Researcher: How does a nanobody hold a surface where helices bearing tryptophans and aliphatic side chains meet loops with charged groups and exposed backbone? The target is the UPF0235 protein DCG48_13125 from Alphaproteobacteria.

Target sequence: MAGPFAPTAGGLSVRLRLTPGGRANRIEGVIPDADGGRVLKAQVTAAPEKGKANQALVKMLAKEWGIAKSGIEVVQGQTARNKTLLIRGDGAALAEAMTNWCKTKGWSFND

Starting nanobody: DVQLVESGGGLVQPGGSLRLSCAASESISSINLMAWYRQGPGEQRELVAVIMNKLPLFYADSVKGRFTISRDNAKNMVYLLMSNLRPEDTAVYYCNRVNLPPWGQGTQVTVSS

Predicted starting complex, target first:
């Protein structure tokens, strides 16, 4: 089962489902997506208005991963809950690091 | 705004060891991913190791089993312990927040007989 992380020419592609207007800012785990893949699931308290939830999401991920906010871009799904992010950098190295990060959280890409 | 200063490089014989240090200008306890890179003569900068909190998450194949990344949040330090050094480990070594400018000046490691 493909995980939420895929290397690309520009860095690491991250598939994610965001719940805006939640009770806390947190990364909740890895869940199956309708297309048979896996996505990160995250929640932010920011309102679902265009842009605000995306800004809170990027801020939370940047803090969690210890990278600059400018290194994370929402490249698909800017107004949808299902999003694709790009993390600039060495995509293959980032994919391995992020897969291992999920393991430290106890999150599985399998059923 | 975190500034990172690398140190601990030097000249060492093959088979030797060095510990590189990366001093941060402010607390790194909130900066989860930290990395070491290196750039050899005429080469592009390559990722050597990544640590999240106190857990190493990545080592390049060329250094697995020989290098150990670690960090001490109380001292605002990230380390790279290098063992069984080889001439091909000769490079300027940089610590960084995973391929994000600005880069420090680095610390030179030279492995030669």
């Amino acid at each position: 089962m493909a995980g939420p992380f895929a290397p690309t020419a520009g860095g690491l592609s991250v598939r994610l489902r965001l719940t805006p207007g939640g009770r806390a800012n947190r990364i909740e785990g890895v869940i199956p997506d309708a297309d048979g893949g896996r996505v990160l699931k995250a929640q932010v308290t920011a309102a679902p208005e265009k842009g605000k939830a995306n800004q809170a999401l990027v801020k939370m991920l940047a803090k969690e991963w210890g990278i600059a906010k400018s290194g994370i871009e929402v490249v698909q799904g800017q107004t949808a809950r299902n999003k694709t992010l790009l993390i600039r950098g060495d995509g293959a190295a980032l994919a391995e690091a992020m897969t291992n990060w999920c393991k430290t959280k106890g999150w599985s890409f399998n059923d | 705004d975190v500034q990172l200063v690398e140190s601990g490089g030097g000249l060492v014989q093959p088979g030797g060891s060095l510990r590189l240090s990366c001093a941060a200008s402010e607390s790194i306890s909130s900066i989860n991913l930290m990395a070491w890179y290196r750039q050899g003569p005429g080469e592009q900068r390559e990722l050597v190791a990544v640590i999240m909190n106190k857990l190493p998450l990545f080592y390049a194949d060329s250094v697995k089993g020989r290098f150990t990344i670690s960090r001490d949040n109380a001292k605002n330090m990230v380390y790279l312990l290098m063992s069984n050094l080889r001439p091909e480990d000769t490079a300027v070594y940089y610590c960084n927040r995973v391929n994000l400018p600005p880069w420090g000046q680095g610390t030179q490691v030279t492995v030669s007989s």

Modeller: It has to combine nonpolar packing with hydrogen bonding. Every structure and outcome here is computed, and none is measured. Numbering runs sequentially along each chain, without an antibody scheme. Initially, the binder's CDR1 meets target E64 and W65, while CDR2 lies along the target helix spanning A93 to T104.

Researcher: What does L33M do in CDR1?

Modeller: It is predicted to be neutral, so the starting design remains the incumbent. Leucine packs against target W65 and shares a backbone hydrogen bond with it. Methionine trades these for glancing contacts across a wider patch, perhaps an even exchange.

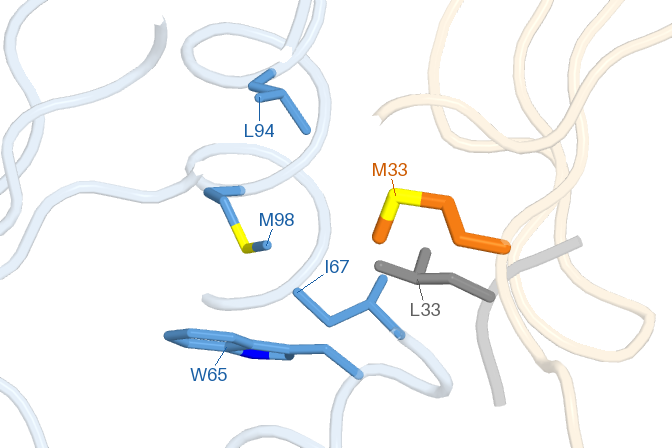
L33M, with the old side chain gray, the new one orange, and target W65, I67, L94 and M98 blue. Each close-up shows one of several predicted models, with close polar atoms joined by dashes; the text goes by what most predictions agree on, which may be fewer bonds.

Researcher: And L57Q in CDR2?

Modeller: This candidate ranks about the same and is not kept. Glutamine retains the contacts with target A97 and N100. Packing against target W101 gives way to a hydrogen bond with its backbone, which may compensate.

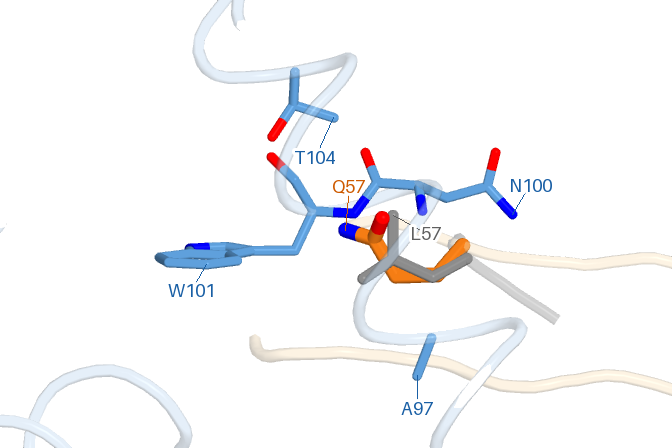
L57Q beside target A97, N100, W101 and T104.

Researcher: What about N32G in CDR1?

Modeller: Predicted binding is much stronger, making this the incumbent. Asparagine hydrogen-bonds to the backbone of target E64, whereas glycine pairs backbone to backbone with target G66. Binder L33 also bonds to G66, and binder L100 gains packing against target R88. Glycine's small size and flexibility plausibly let the loop settle differently.

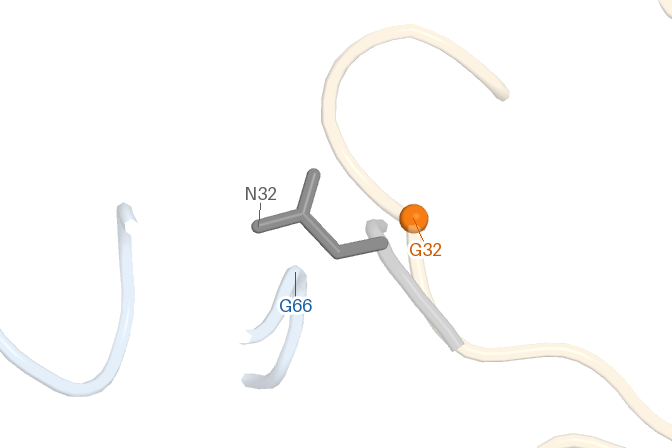
N32G near target G66, with the old binder laid onto the new pose.

Researcher: How does V98T fare in CDR3?

Modeller: It ranks far worse. Valine shares a backbone hydrogen bond with target D90 and packs against D90 and L94. Threonine only grazes that target loop, and binder L100 loses target R88. The side chains are similar in shape, so polarity is the likely problem.

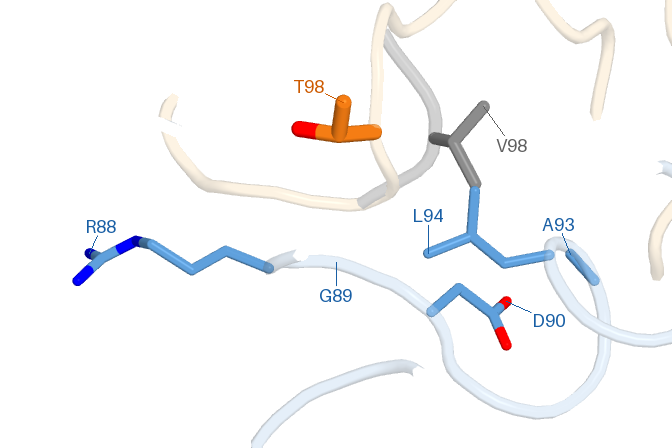
V98T with target R88, G89, D90, A93 and L94.

Researcher: What happens with L57F?

Modeller: Predicted affinity decreases sharply. Leucine lies against target A97, N100 and W101, but the phenylalanine candidate cannot be placed reliably. The ring may fit poorly where leucine and glutamine are tolerated.

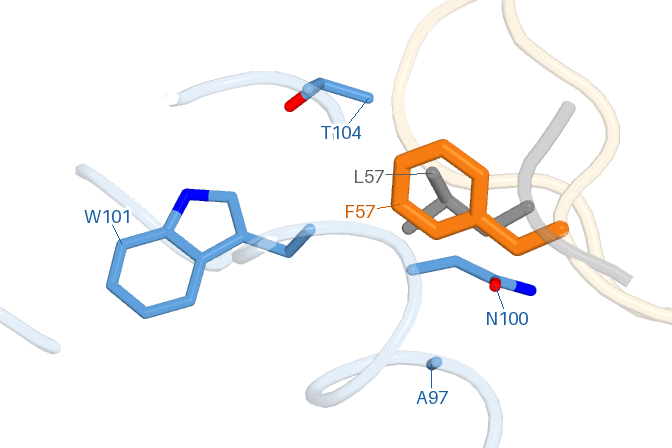
L57F near target A97, N100, W101 and T104.

Researcher: And V50Y, also in CDR2?

Modeller: The substitution is predicted to be strongly deleterious. Valine only brushes target A97, and tyrosine yields no dependable binding geometry. A light contact need not mean room for a ring.

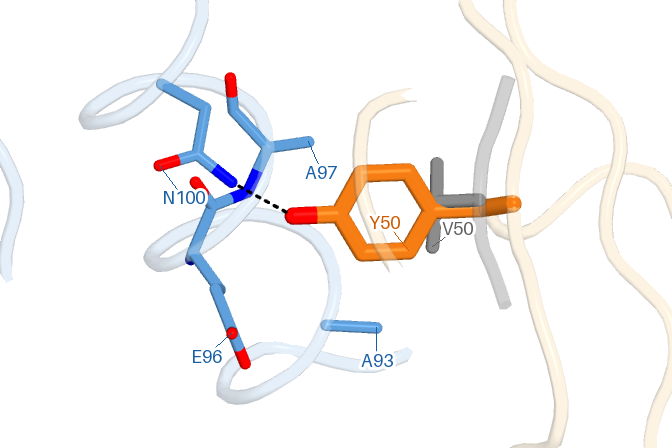
V50Y with target A93, E96, A97 and N100.

Researcher: What does I31L do in CDR1?

Modeller: It ranks better and joins N32G in the incumbent. Either isomer just grazes target G66, so the direct contacts do not explain the gain. Neighbouring binder S30 now rests against target I67 and A68, suggesting that the altered branching repositions the loop.

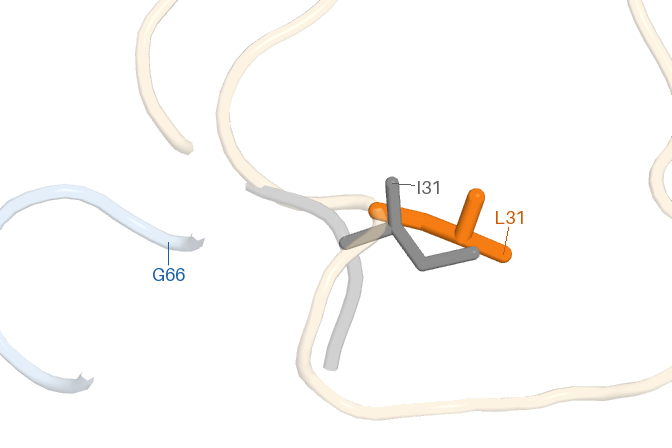
I31L beside target G66.

Researcher: How does L33M behave on this background?

Modeller: Predicted binding is much weaker. Leucine now has a backbone hydrogen bond with target G66 and packs against target I67. Methionine lies against target W65 instead, and binder S30 loses its packing. A previously neutral substitution apparently becomes costly once the loop has this arrangement to lose.

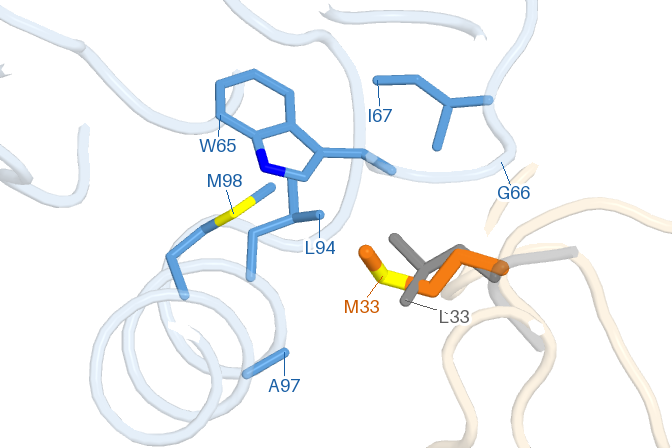
L33M among target W65, G66, I67, L94, A97 and M98.

Researcher: What about V98I?

Modeller: This candidate ranks worse. Isoleucine keeps the backbone bond to target D90 and the contact with target L94, even adding packing against D90. However, binder L100 loses target R88, so the extra bulk may displace CDR3.

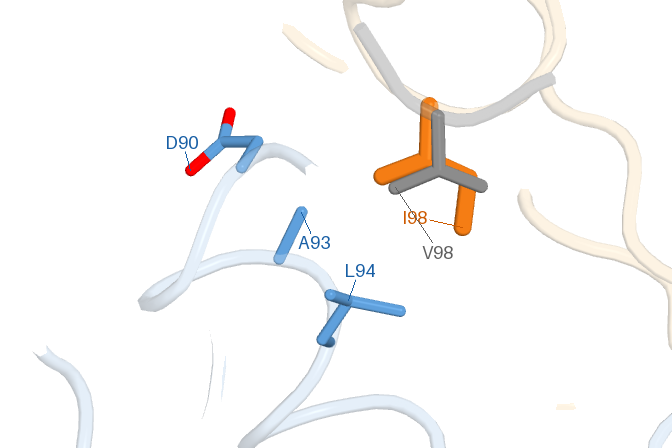
V98I beside target D90, A93 and L94.

Researcher: What follows from F58R in CDR2?

Modeller: Predicted affinity decreases greatly. Phenylalanine rests against target E96. Arginine could in principle form a salt bridge there, but no trustworthy pose emerges to support one.

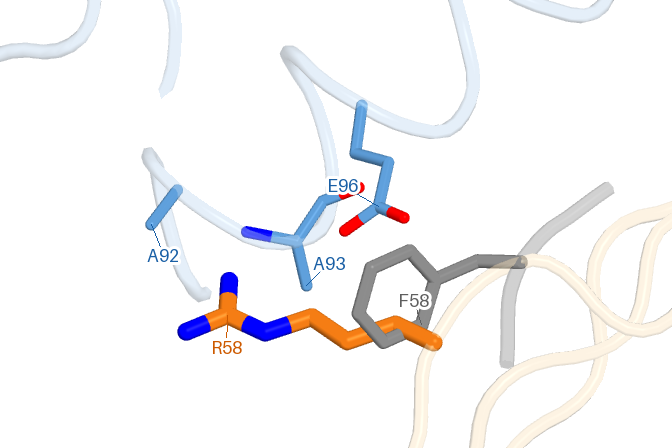
F58R near target A92, A93 and E96.

Researcher: And F58W?

Modeller: It ranks far worse than the incumbent. Tryptophan keeps the packing against target E96 and adds a hydrogen bond, yet binder S30 loses target I67 and A68. The larger ring may shift the binder at CDR1's expense.

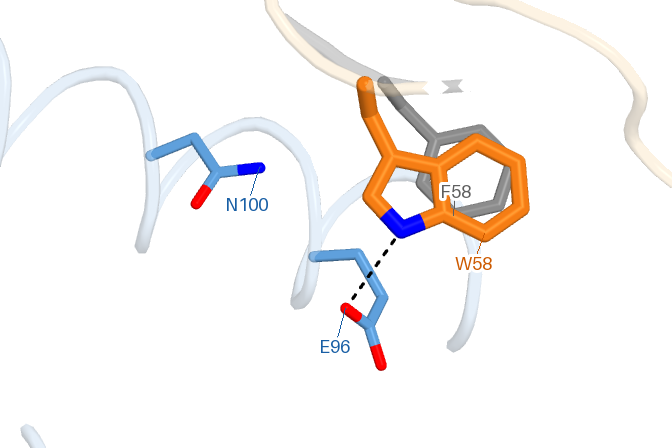
F58W with target E96 and N100.

Researcher: How does M52F fare in CDR2?

Modeller: It is predicted to be highly deleterious. Methionine nestles among target W65, M98 and W101, while phenylalanine meets target E64 and W101. Binder S30 loses its packing, and binder L33 its bond to target G66. A flexible chain probably fits this nonpolar cluster better than a rigid ring.

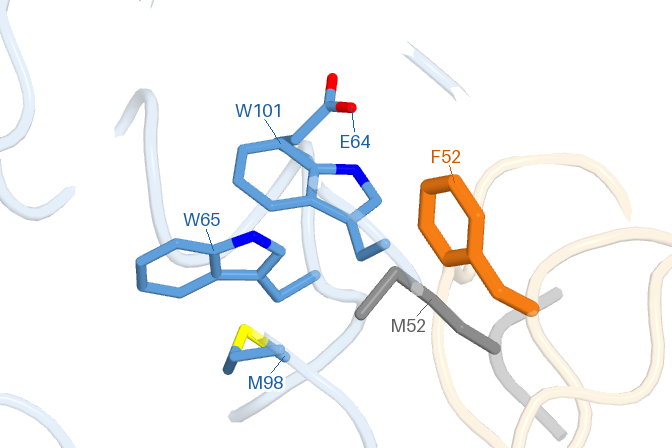
M52F among target E64, W65, M98 and W101.

Researcher: What does the reversion G32N do?

Modeller: Predicted binding becomes much weaker. Asparagine preserves the backbone bond to target G66 and adds packing there, but binder S30 loses target I67 and A68. Glycine's advantage therefore seems to extend beyond its own bond to the seating of the loop.

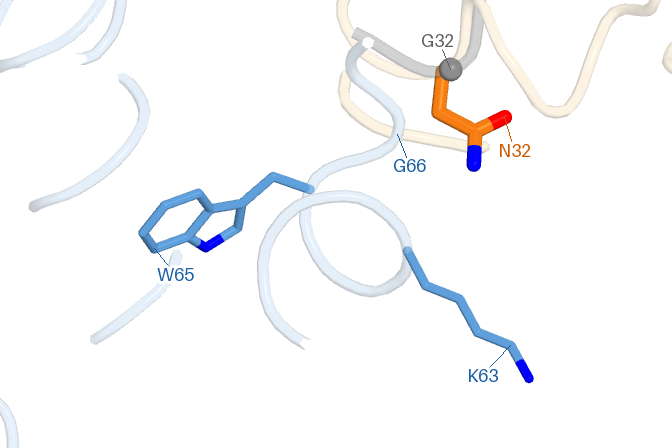
G32N beside target K63, W65 and G66.

Researcher: And G32I?

Modeller: That candidate ranks far worse. Glycine bonds to the backbone of target G66, whereas isoleucine leaves the pose uncertain. As with asparagine, a side chain may obstruct the loop's preferred shape.

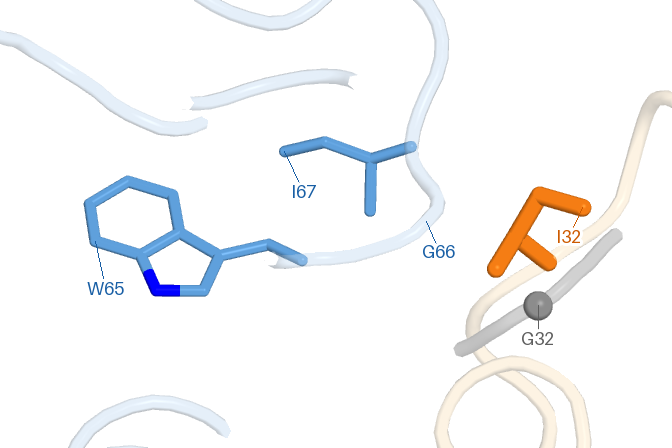
G32I near target W65, G66 and I67.

Researcher: What happens with V98H?

Modeller: Predicted affinity decreases steeply. Valine bonds to target D90 and packs against target L94, while histidine gives no reliable complex to compare. Together with threonine and isoleucine, it suggests a position suited to something small and nonpolar.

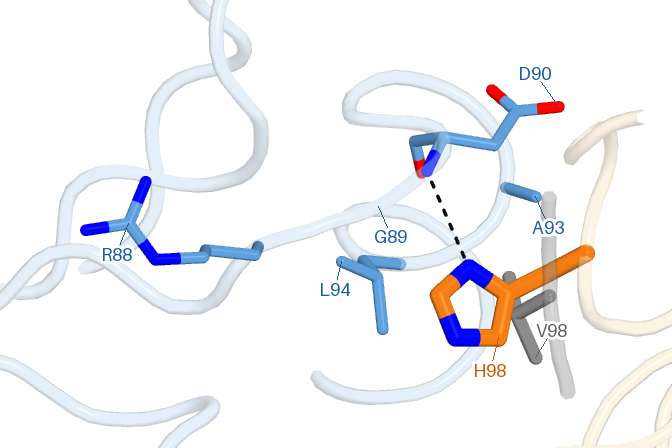
V98H with target R88, G89, D90, A93 and L94.

Researcher: What about N99G, next along CDR3?

Modeller: It is predicted to be beneficial and is carried forward. Asparagine packs against target D90, whereas glycine only skims target G89 and D90. Binder V98 gains packing against target A93, so removing the side chain may let its neighbour sit closer.

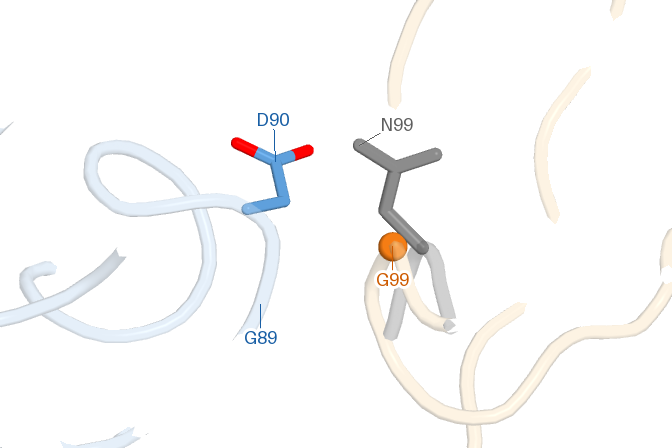
N99G beside target G89 and D90.

Researcher: And G99E from there?

Modeller: It ranks far worse, so glycine stays. Glutamate packs against target I67 in place of the light contacts with target G89 and D90, and binder L100 loses target R88. Added bulk or repulsion from D90 could be redirecting the loop.

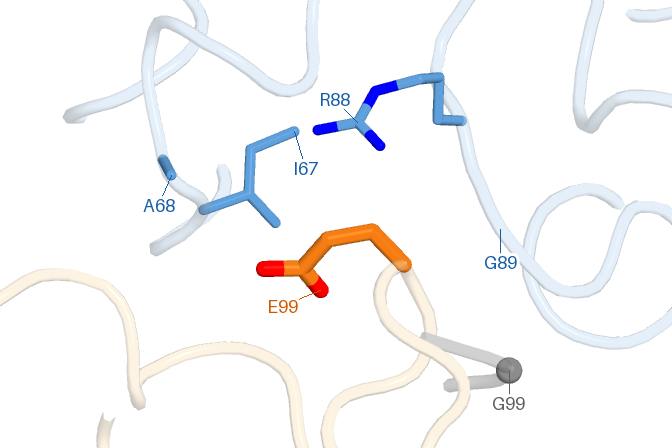
G99E near target I67, A68, R88 and G89, with the old binder laid onto the new pose.

Researcher: Which design is best overall?

Modeller: I31L/N32G/N99G ranks far better than the start and has a confidently predicted interface.

Its sequence is: DVQLVESGGGLVQPGGSLRLSCAASESISSLGLMAWYRQGPGEQRELVAVIMNKLPLFYADSVKGRFTISRDNAKNMVYLLMSNLRPEDTAVYYCNRVGLPPWGQGTQVTVSS

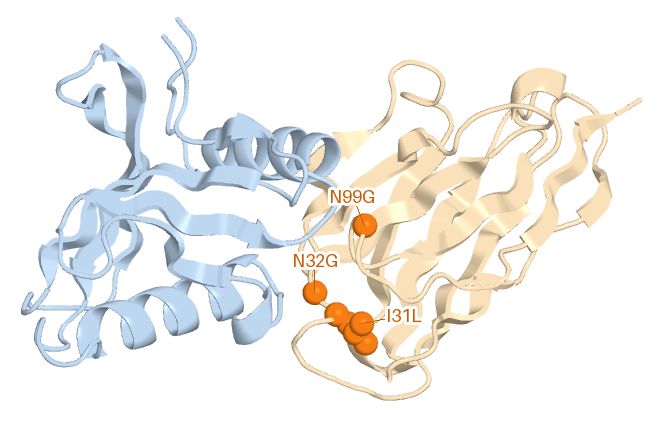
The final complex, with the target pale blue, the binder pale orange, and side chains differing from the start as orange spheres.

Researcher: What does this target want from a binder?

Modeller: The predictions favor backbone pairing with its loops and snug packing along its helices. Binder G32 and L33 bond to target G66, while S30 covers target I67 and A68, a contact that appears with leucine at 31. Binder V98 bonds to target D90 and fits against target A93 and L94, with glycine preferred at 99 and L100 reaching target R88 and G89.

In CDR2, they favor flexible, nonpolar M52 against the target's tryptophans, phenylalanine at 58, and leucine or glutamine at 57. Binder Y37 hydrogen-bonds to target D90, and binder L47 and L55 meet target A93 and T104 respectively, though alternatives there are untested.

They disfavor side chains at binder positions 32 and 99, rings at 50, 52 and 57, methionine at 33 in the reseated loop, arginine or tryptophan at 58, and larger or more polar residues at 98. Above all, they favor preserving the fit of CDR1 and CDR3 over gaining a local contact that disturbs it.